Sequential mutations in a minibinder designed against a glyoxalase

The target is a glyoxalase from a Saprospiraceae bacterium, possibly a single domain of it, with the sequence: MKATIIKTGIIRAFVPAKEFDIERSFYREIGFEERTYDDSLSVFSQGEFSFYLQNYYVKDWADNFMMFLEVDDVDQWFYFLKGLDLENKYAGIRFAEPVDEPWGRVCRLVTPTGVLWHFGKFIN

The starting binder is a helical miniprotein with the sequence: PSEKLLRQMMASSYAFLIELYLRDGDLSPDTKRQVADYLRQHEHYAGKDASPDLIARVKAFLAAN

In silico complex, binder last:
Amino acid sequence: MKATIIKTGIIRAFVPAKEFDIERSFYREIGFEERTYDDSLSVFSQGEFSFYLQNYYVKDWADNFMMFLEVDDVDQWFYFLKGLDLENKYAGIRFAEPVDEPWGRVCRLVTPTGVLWHFGKFIN
Amino acid sequence: PSEKLLRQMMASSYAFLIELYLRDGDLSPDTKRQVADYLRQHEHYAGKDASPDLIARVKAFLAAN
């Protein structure tokens, strides 16, 4: 049976948080809408994309956790993020200018927890 | 995207993480272990395209006190 025959719902990753309240503040600031279930779990969404933020941290898990959000315009996304002045607000955040790579264009960000986000667009 | 392009993306992502730690200069055993792990991932995805310069810089970092 092919996967395309099986009806599915929404899939979400559980994303770790070293300091839950700080990480929640970070995700709200960069434009995700939050729905909090309790003091240990929230849903963050933007359009049809969403994930769980889990108040649980293991260093090796977080340091090897990656997210990729496909965006229509990588540079526009970068300038939006740069305008938030995140590096002066959040300890540990790492934010880099967009680069061109053989597969497309990407802006990379490491959250205060150590999660690596890609905001990217593939070359068609 | 092709499998080749996705592998290139992963290799670049681990190189990016390595560069952050090398710039920081934290020589703690935990950081060295993490950087060594990132290098293994970079080499896995990059294959023959692995950066000799990056590899040499990581080895120097791991040997430093």

The site centres on the target's strands, where M66, F68, A96 and L116 offer nonpolar surface beside the polar R94, E101, R108 and H118. Target P102, W103 and F122 lie at one end and a helix bearing D63 at the other. The binder's first helix runs across this surface, and its second reaches D63. All structures and binding effects described here are predicted by computation, and none is measured. Each mutant is made from the best design so far, the incumbent, and compared with it.

For binding to the target, Q8F+S12E is predicted to be harmful. In the binder's first helix, Q8 rests against target P102 and S12 hydrogen-bonds to target E101. The mutant cannot be placed reliably, so its contacts are unknown. A glutamate facing E101 would plausibly be repelled, but the bulky phenylalanine may also contribute. The starting design remains the incumbent.

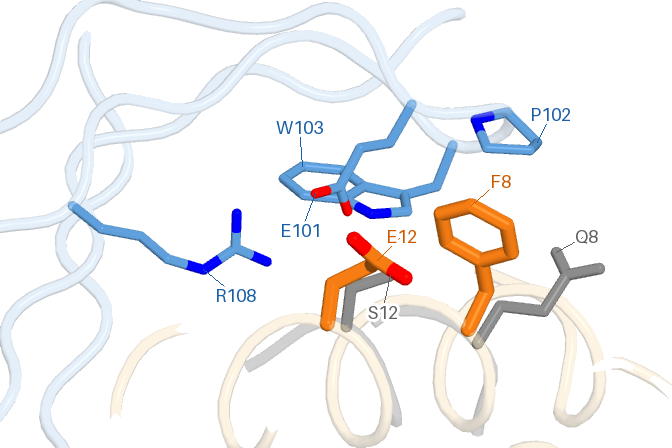
Binder Q8F+S12E near target E101, P102, W103 and R108, with old side chains in gray, new ones in orange and target residues in blue. Dashes in these pictures mark polar contacts in a single prediction; the discussion ignores those that don't recur across predictions.

Y14T+Y38R in the binder is expected to weaken binding. Y14, in the first helix, lies against target M66, while Y38, in the second, hydrogen-bonds to the backbone of target D63. No dependable bound structure emerges for the mutant. Threonine has less reach than tyrosine and arginine is more flexible, so either could loosen this side of the interface. Neither is kept.

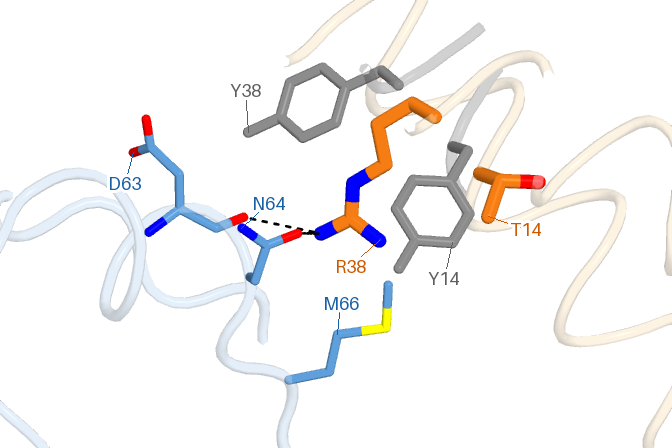
Binder Y14T+Y38R with target D63, N64 and M66.

R23Q on the binder raises predicted binding relative to the incumbent. Neither side chain at this position, late in the first helix, holds a persistent contact with the target, although binder M9 gains one with target F122. The contacts leave the result largely unexplained. One possibility is that removing a positive charge near target R94 eases repulsion. R23Q is carried forward.

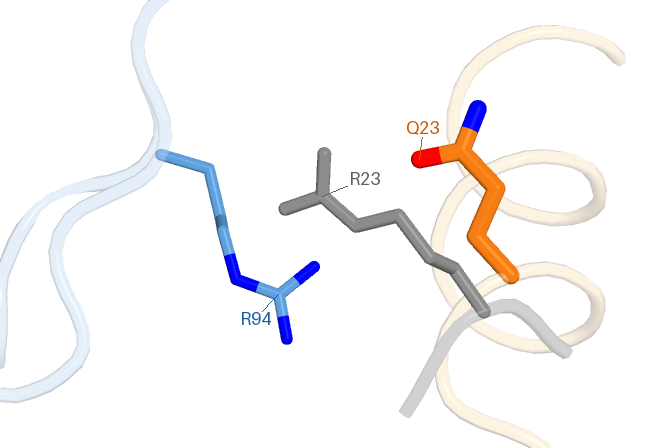
Binder R23Q with target R94.

For binding to the target, M9H is computed to be detrimental. M9, in the first helix, nestles among the aromatic target residues F68, W103 and F122, and with histidine the binder's placement becomes uncertain. A flexible, nonpolar methionine probably fits between these rings better than a rigid imidazole whose nitrogens need polar partners. M9 is retained.

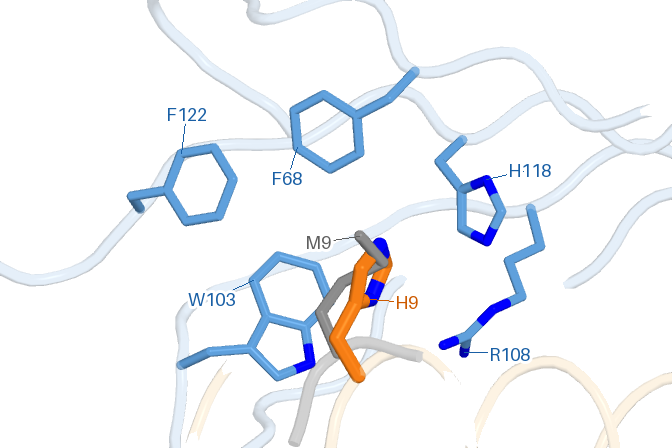
Binder M9H among target F68, W103, R108, H118 and F122.

S13Y in the binder greatly weakens predicted binding. S13, midway along the first helix, touches target M66 and hydrogen-bonds to target R108 and H118. The mutant yields no trustworthy complex. Tyrosine also has a hydroxyl, but carries it at the far end of a ring that likely finds no room where the helix sits so close to the strands. The mutation is discarded.

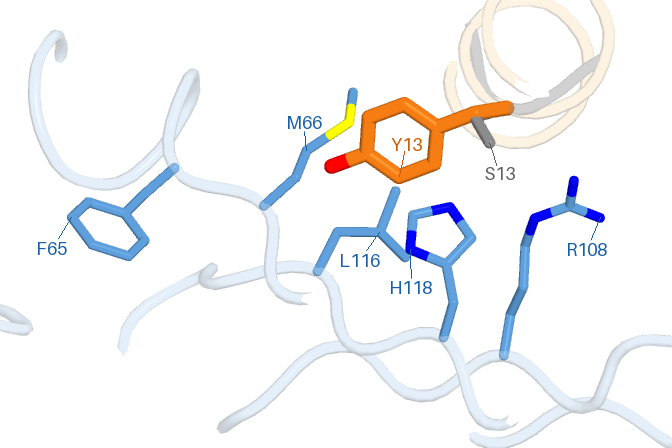
Binder S13Y, laid onto the earlier design's pose, with target F65, M66, R108, L116 and H118.

With S13T+Y38M on the binder, modelled binding falls far below the incumbent's. Again, no bound position can be assigned with confidence. Threonine adds a methyl group next to the hydroxyl that engages target R108 and H118, and methionine cannot reproduce the hydrogen bond from binder Y38 to the target D63 backbone. This mutant does not separate the two effects, and both mutations are dropped.

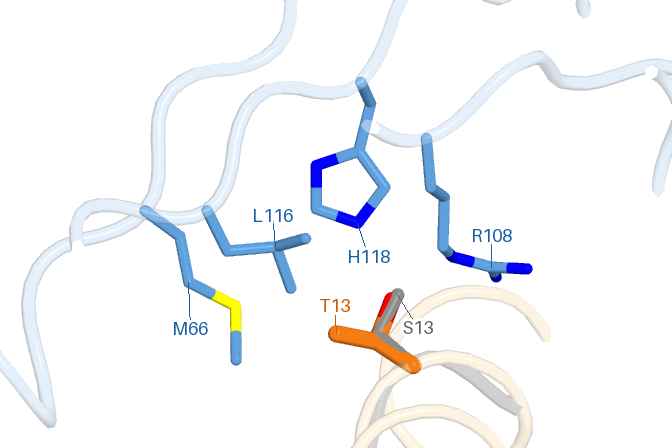
Binder S13T, laid onto the earlier design's pose, with target M66, R108, L116 and H118.

For binding to the target, L5Q is predicted to be beneficial. In the incumbent, L5 lies near the start of the first helix and makes nonpolar contact with target W103 and I123. Glutamine still leans on W103 and adds hydrogen bonds to the backbone of W103 and I123. Loops often leave backbone groups available, and the amide appears to satisfy them as leucine cannot. L5Q joins R23Q in the incumbent.

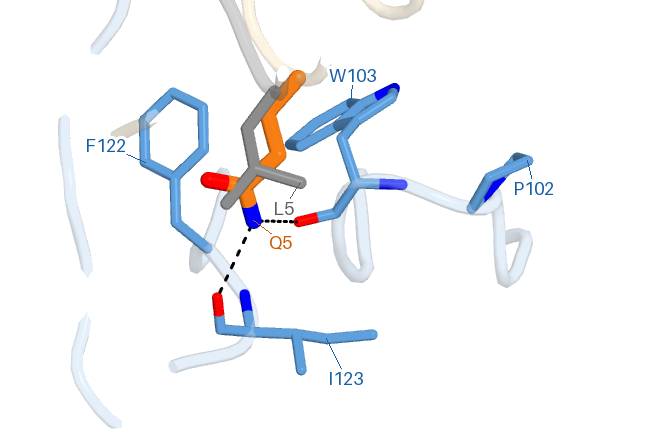
Binder L5Q with target P102, W103, F122 and I123.

L17V+L20M in the binder is computed to weaken binding. Both positions are in the first helix, where L17 sits against target L116 and L20 against target R94. The shorter V17 only grazes L116, whereas M20 keeps the R94 contact and also reaches target V110. Looser packing at L116 may outweigh that addition, though neither mutation is tested alone. Both leucines stay.

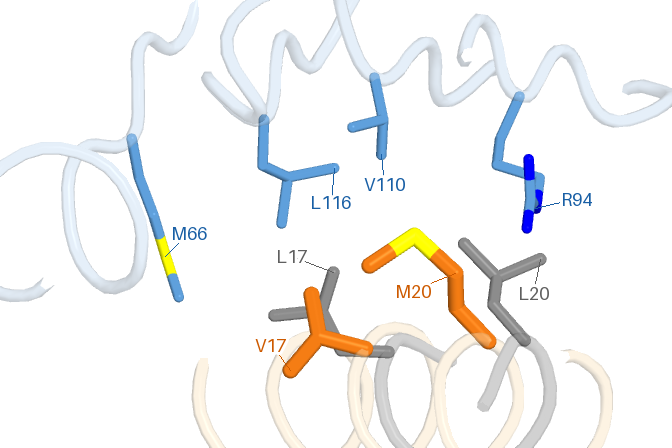
Binder L17V+L20M with target M66, R94, V110 and L116.

Q5E on the binder lowers predicted binding relative to the incumbent. Glutamate stays against target W103 but loses the hydrogen bonds to the W103 and I123 backbone, and binder L6 parts from target F122. The two side chains are almost identical in shape, which points to chemistry: an amide can donate hydrogen bonds to backbone carbonyls, and a carboxylate cannot. Q5 is retained.

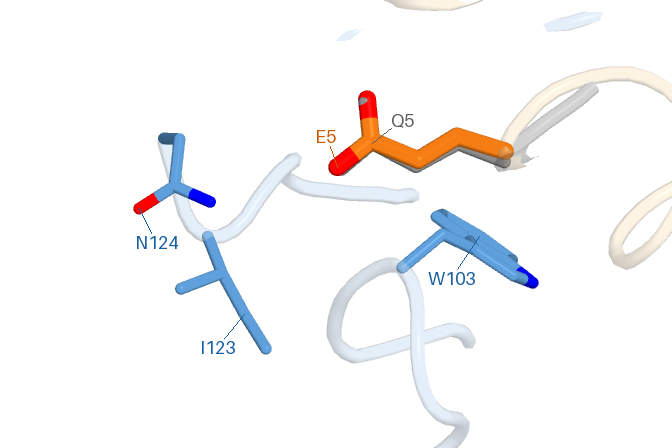
Binder Q5E with target W103, I123 and N124.

For binding to the target, Y21R+Q34R is predicted to be favorable. Beforehand, Y21 in the first helix only brushes target K59 and D63, and Q34 in the second is similarly marginal at target D60, D63 and N64. R21 forms a salt bridge with D63, while R34 lies along D60 and D63 and forms salt bridges with both. Binder Y14 also gains packing and a hydrogen bond with target N64. Pairing with the acidic residues seems to outweigh the proximity of R21 to the like-charged K59, although neither arginine can be credited individually. Both enter the incumbent.

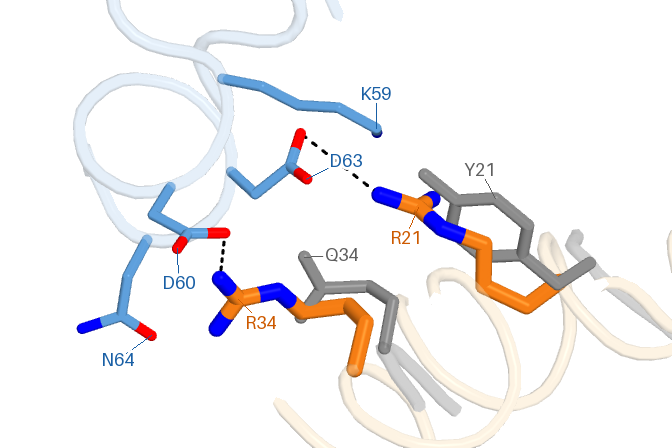
Binder Y21R+Q34R with target K59, D60, D63 and N64.

A56R in the binder leaves predicted binding about as it is. The position lies in the third helix, and neither alanine nor arginine has a lasting contact with the target. The added charge is presumably too remote to matter, and it is not adopted.

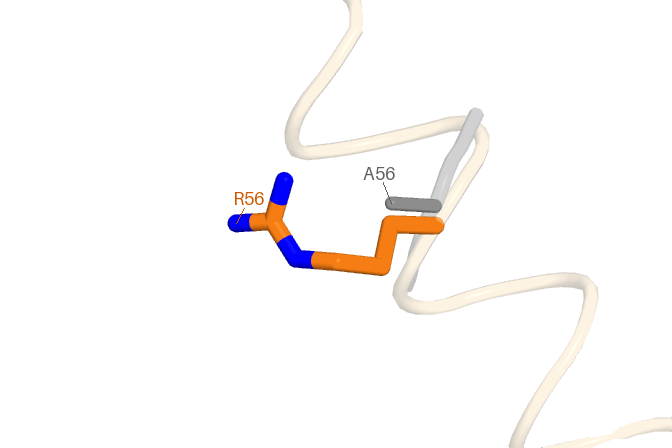
Binder A56R, with no target residue close enough to be drawn.

With S13T alone on the binder, modelled binding is down against the incumbent. Threonine preserves the hydrogen bonds to target R108 and H118 and adds packing with M66 and H118. Elsewhere, binder R33 gains a salt bridge to target D60, but binder M10 loses contact with M66. The extra methyl may nudge the helix out of its best fit, consistent with the larger predicted penalty for tyrosine here. Additional contacts evidently need not make a better design, and S13 stays.

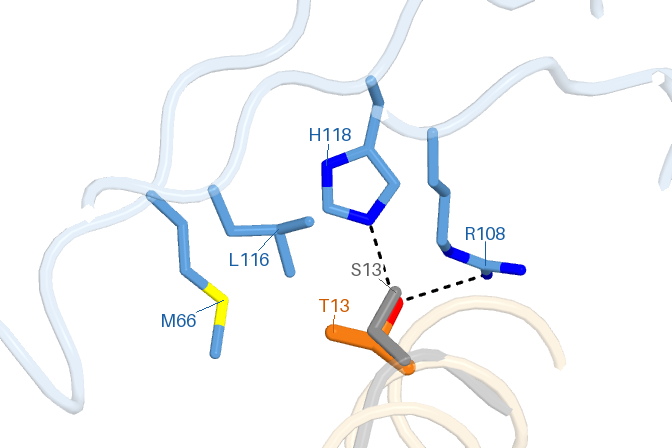
Binder S13T with target M66, R108, L116 and H118.

For binding to the target, Q5F is expected to be harmful. Phenylalanine lies against target W103 and I123, much as leucine does, but gives up the backbone hydrogen bonds and the F122 contact of Q5. Binder Q8 also loses touch with W103. Taken with leucine and glutamate, this suggests that hydrogen-bond donation matters more here than nonpolar bulk. Q5 is kept.

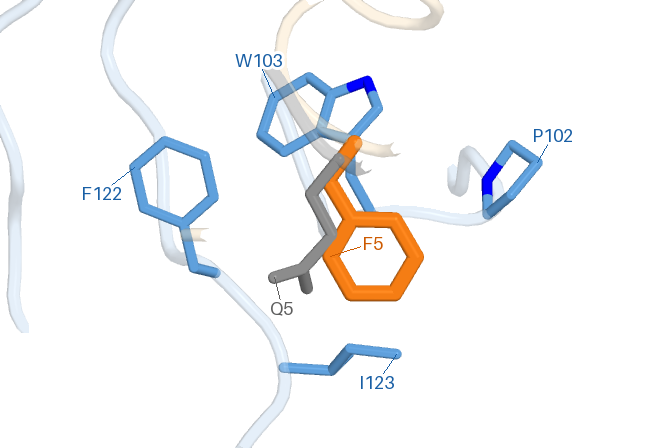
Binder Q5F with target P102, W103, F122 and I123.

Y38W in the binder has little effect on computed binding. Tryptophan replaces the hydrogen bond to the target D63 backbone with packing against D63 and a hydrogen bond to target N64. Binder R33 gains a salt bridge with target D60, while binder Y14 loses its packing and hydrogen bond with N64. Gains and losses appear to cancel, and the incumbent keeps Y38.

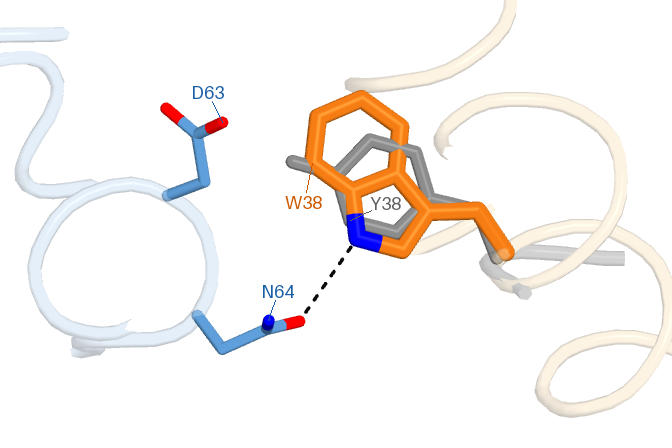
Binder Y38W with target D63 and N64.

With D37E+Y38W on the binder, predicted binding is roughly level with the incumbent's. W38, R33 and Y14 show the same changes as with Y38W alone. Position 37, in the second helix, has no stable target contact with either acid, so the longer side chain seems to add nothing. The pair is not carried forward.

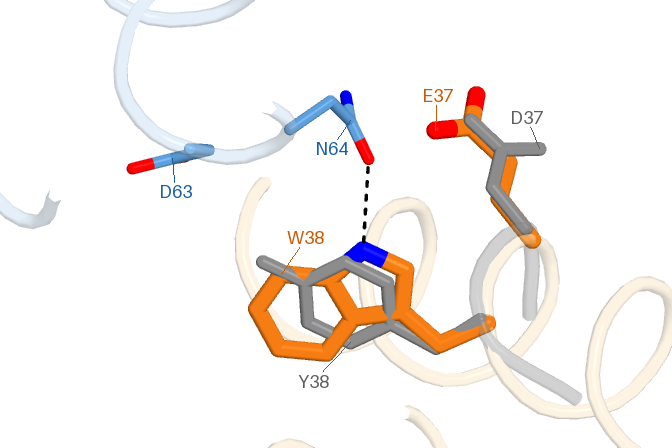
Binder D37E+Y38W with target D63 and N64.

For binding to the target, Y38W+E43K is predicted to be essentially inconsequential. W38 again contacts target D63 and N64, and binder Y14 again loses N64, this time without a new R33 salt bridge. Neither residue at position 43, further along the second helix, engages the target consistently, which may explain why the charge reversal is tolerated. The incumbent stands.

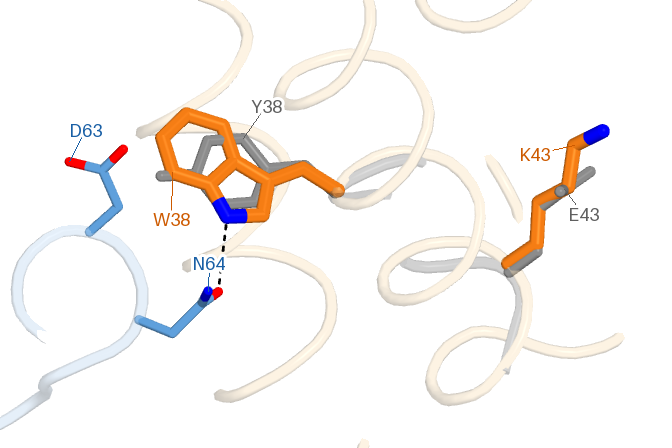
Binder Y38W+E43K with target D63 and N64.

The best design overall carries L5Q+Y21R+R23Q+Q34R and is predicted to bind far better than the start, with a confidently modelled interface. In this model binder Q23 hydrogen-bonds to target R94, a contact not seen consistently when it was introduced. The final sequence is: PSEKQLRQMMASSYAFLIELRLQDGDLSPDTKRRVADYLRQHEHYAGKDASPDLIARVKAFLAAN

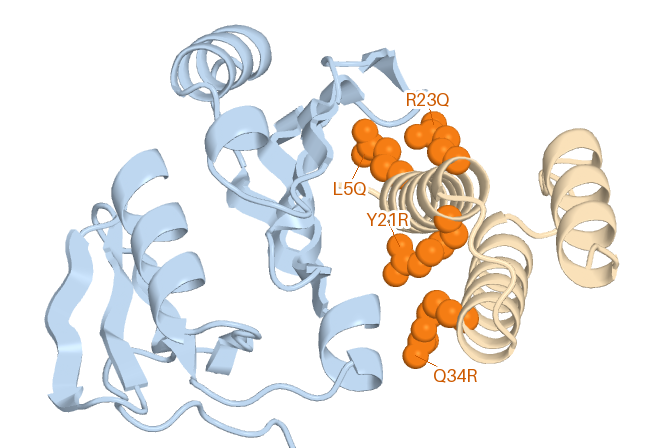
The whole final complex, with the target in pale blue, the binder in pale orange and the side chains that differ from the start as orange spheres.

The predictions favor a binder whose first helix matches both the nonpolar and polar parts of this site. They favor a hydrogen-bonding amide at binder position 5 for the target W103 and I123 backbone, methionine at 9 among F68, W103 and F122, and a small serine at 13 for R108 and H118. Binder S12 at target E101, Y14 at M66 and N64, and F16 and L17 over L116 also support the modelled interface, though none is tested singly. Around target R94, the preferred arrangement has binder L20, a neutral Q23 and an acidic D24. At target D60 and D63, it has paired arginines at binder positions 21 and 34, with tyrosine or tryptophan about equally suitable at 38. The predictions argue against enlarging position 13, histidine at 9, and acidic or purely nonpolar residues at 5. More tentatively, they disfavor an acid at 12 and shorter side chains at 14 or 17, and they show little to gain from the changes tried at 37, 43 and 56.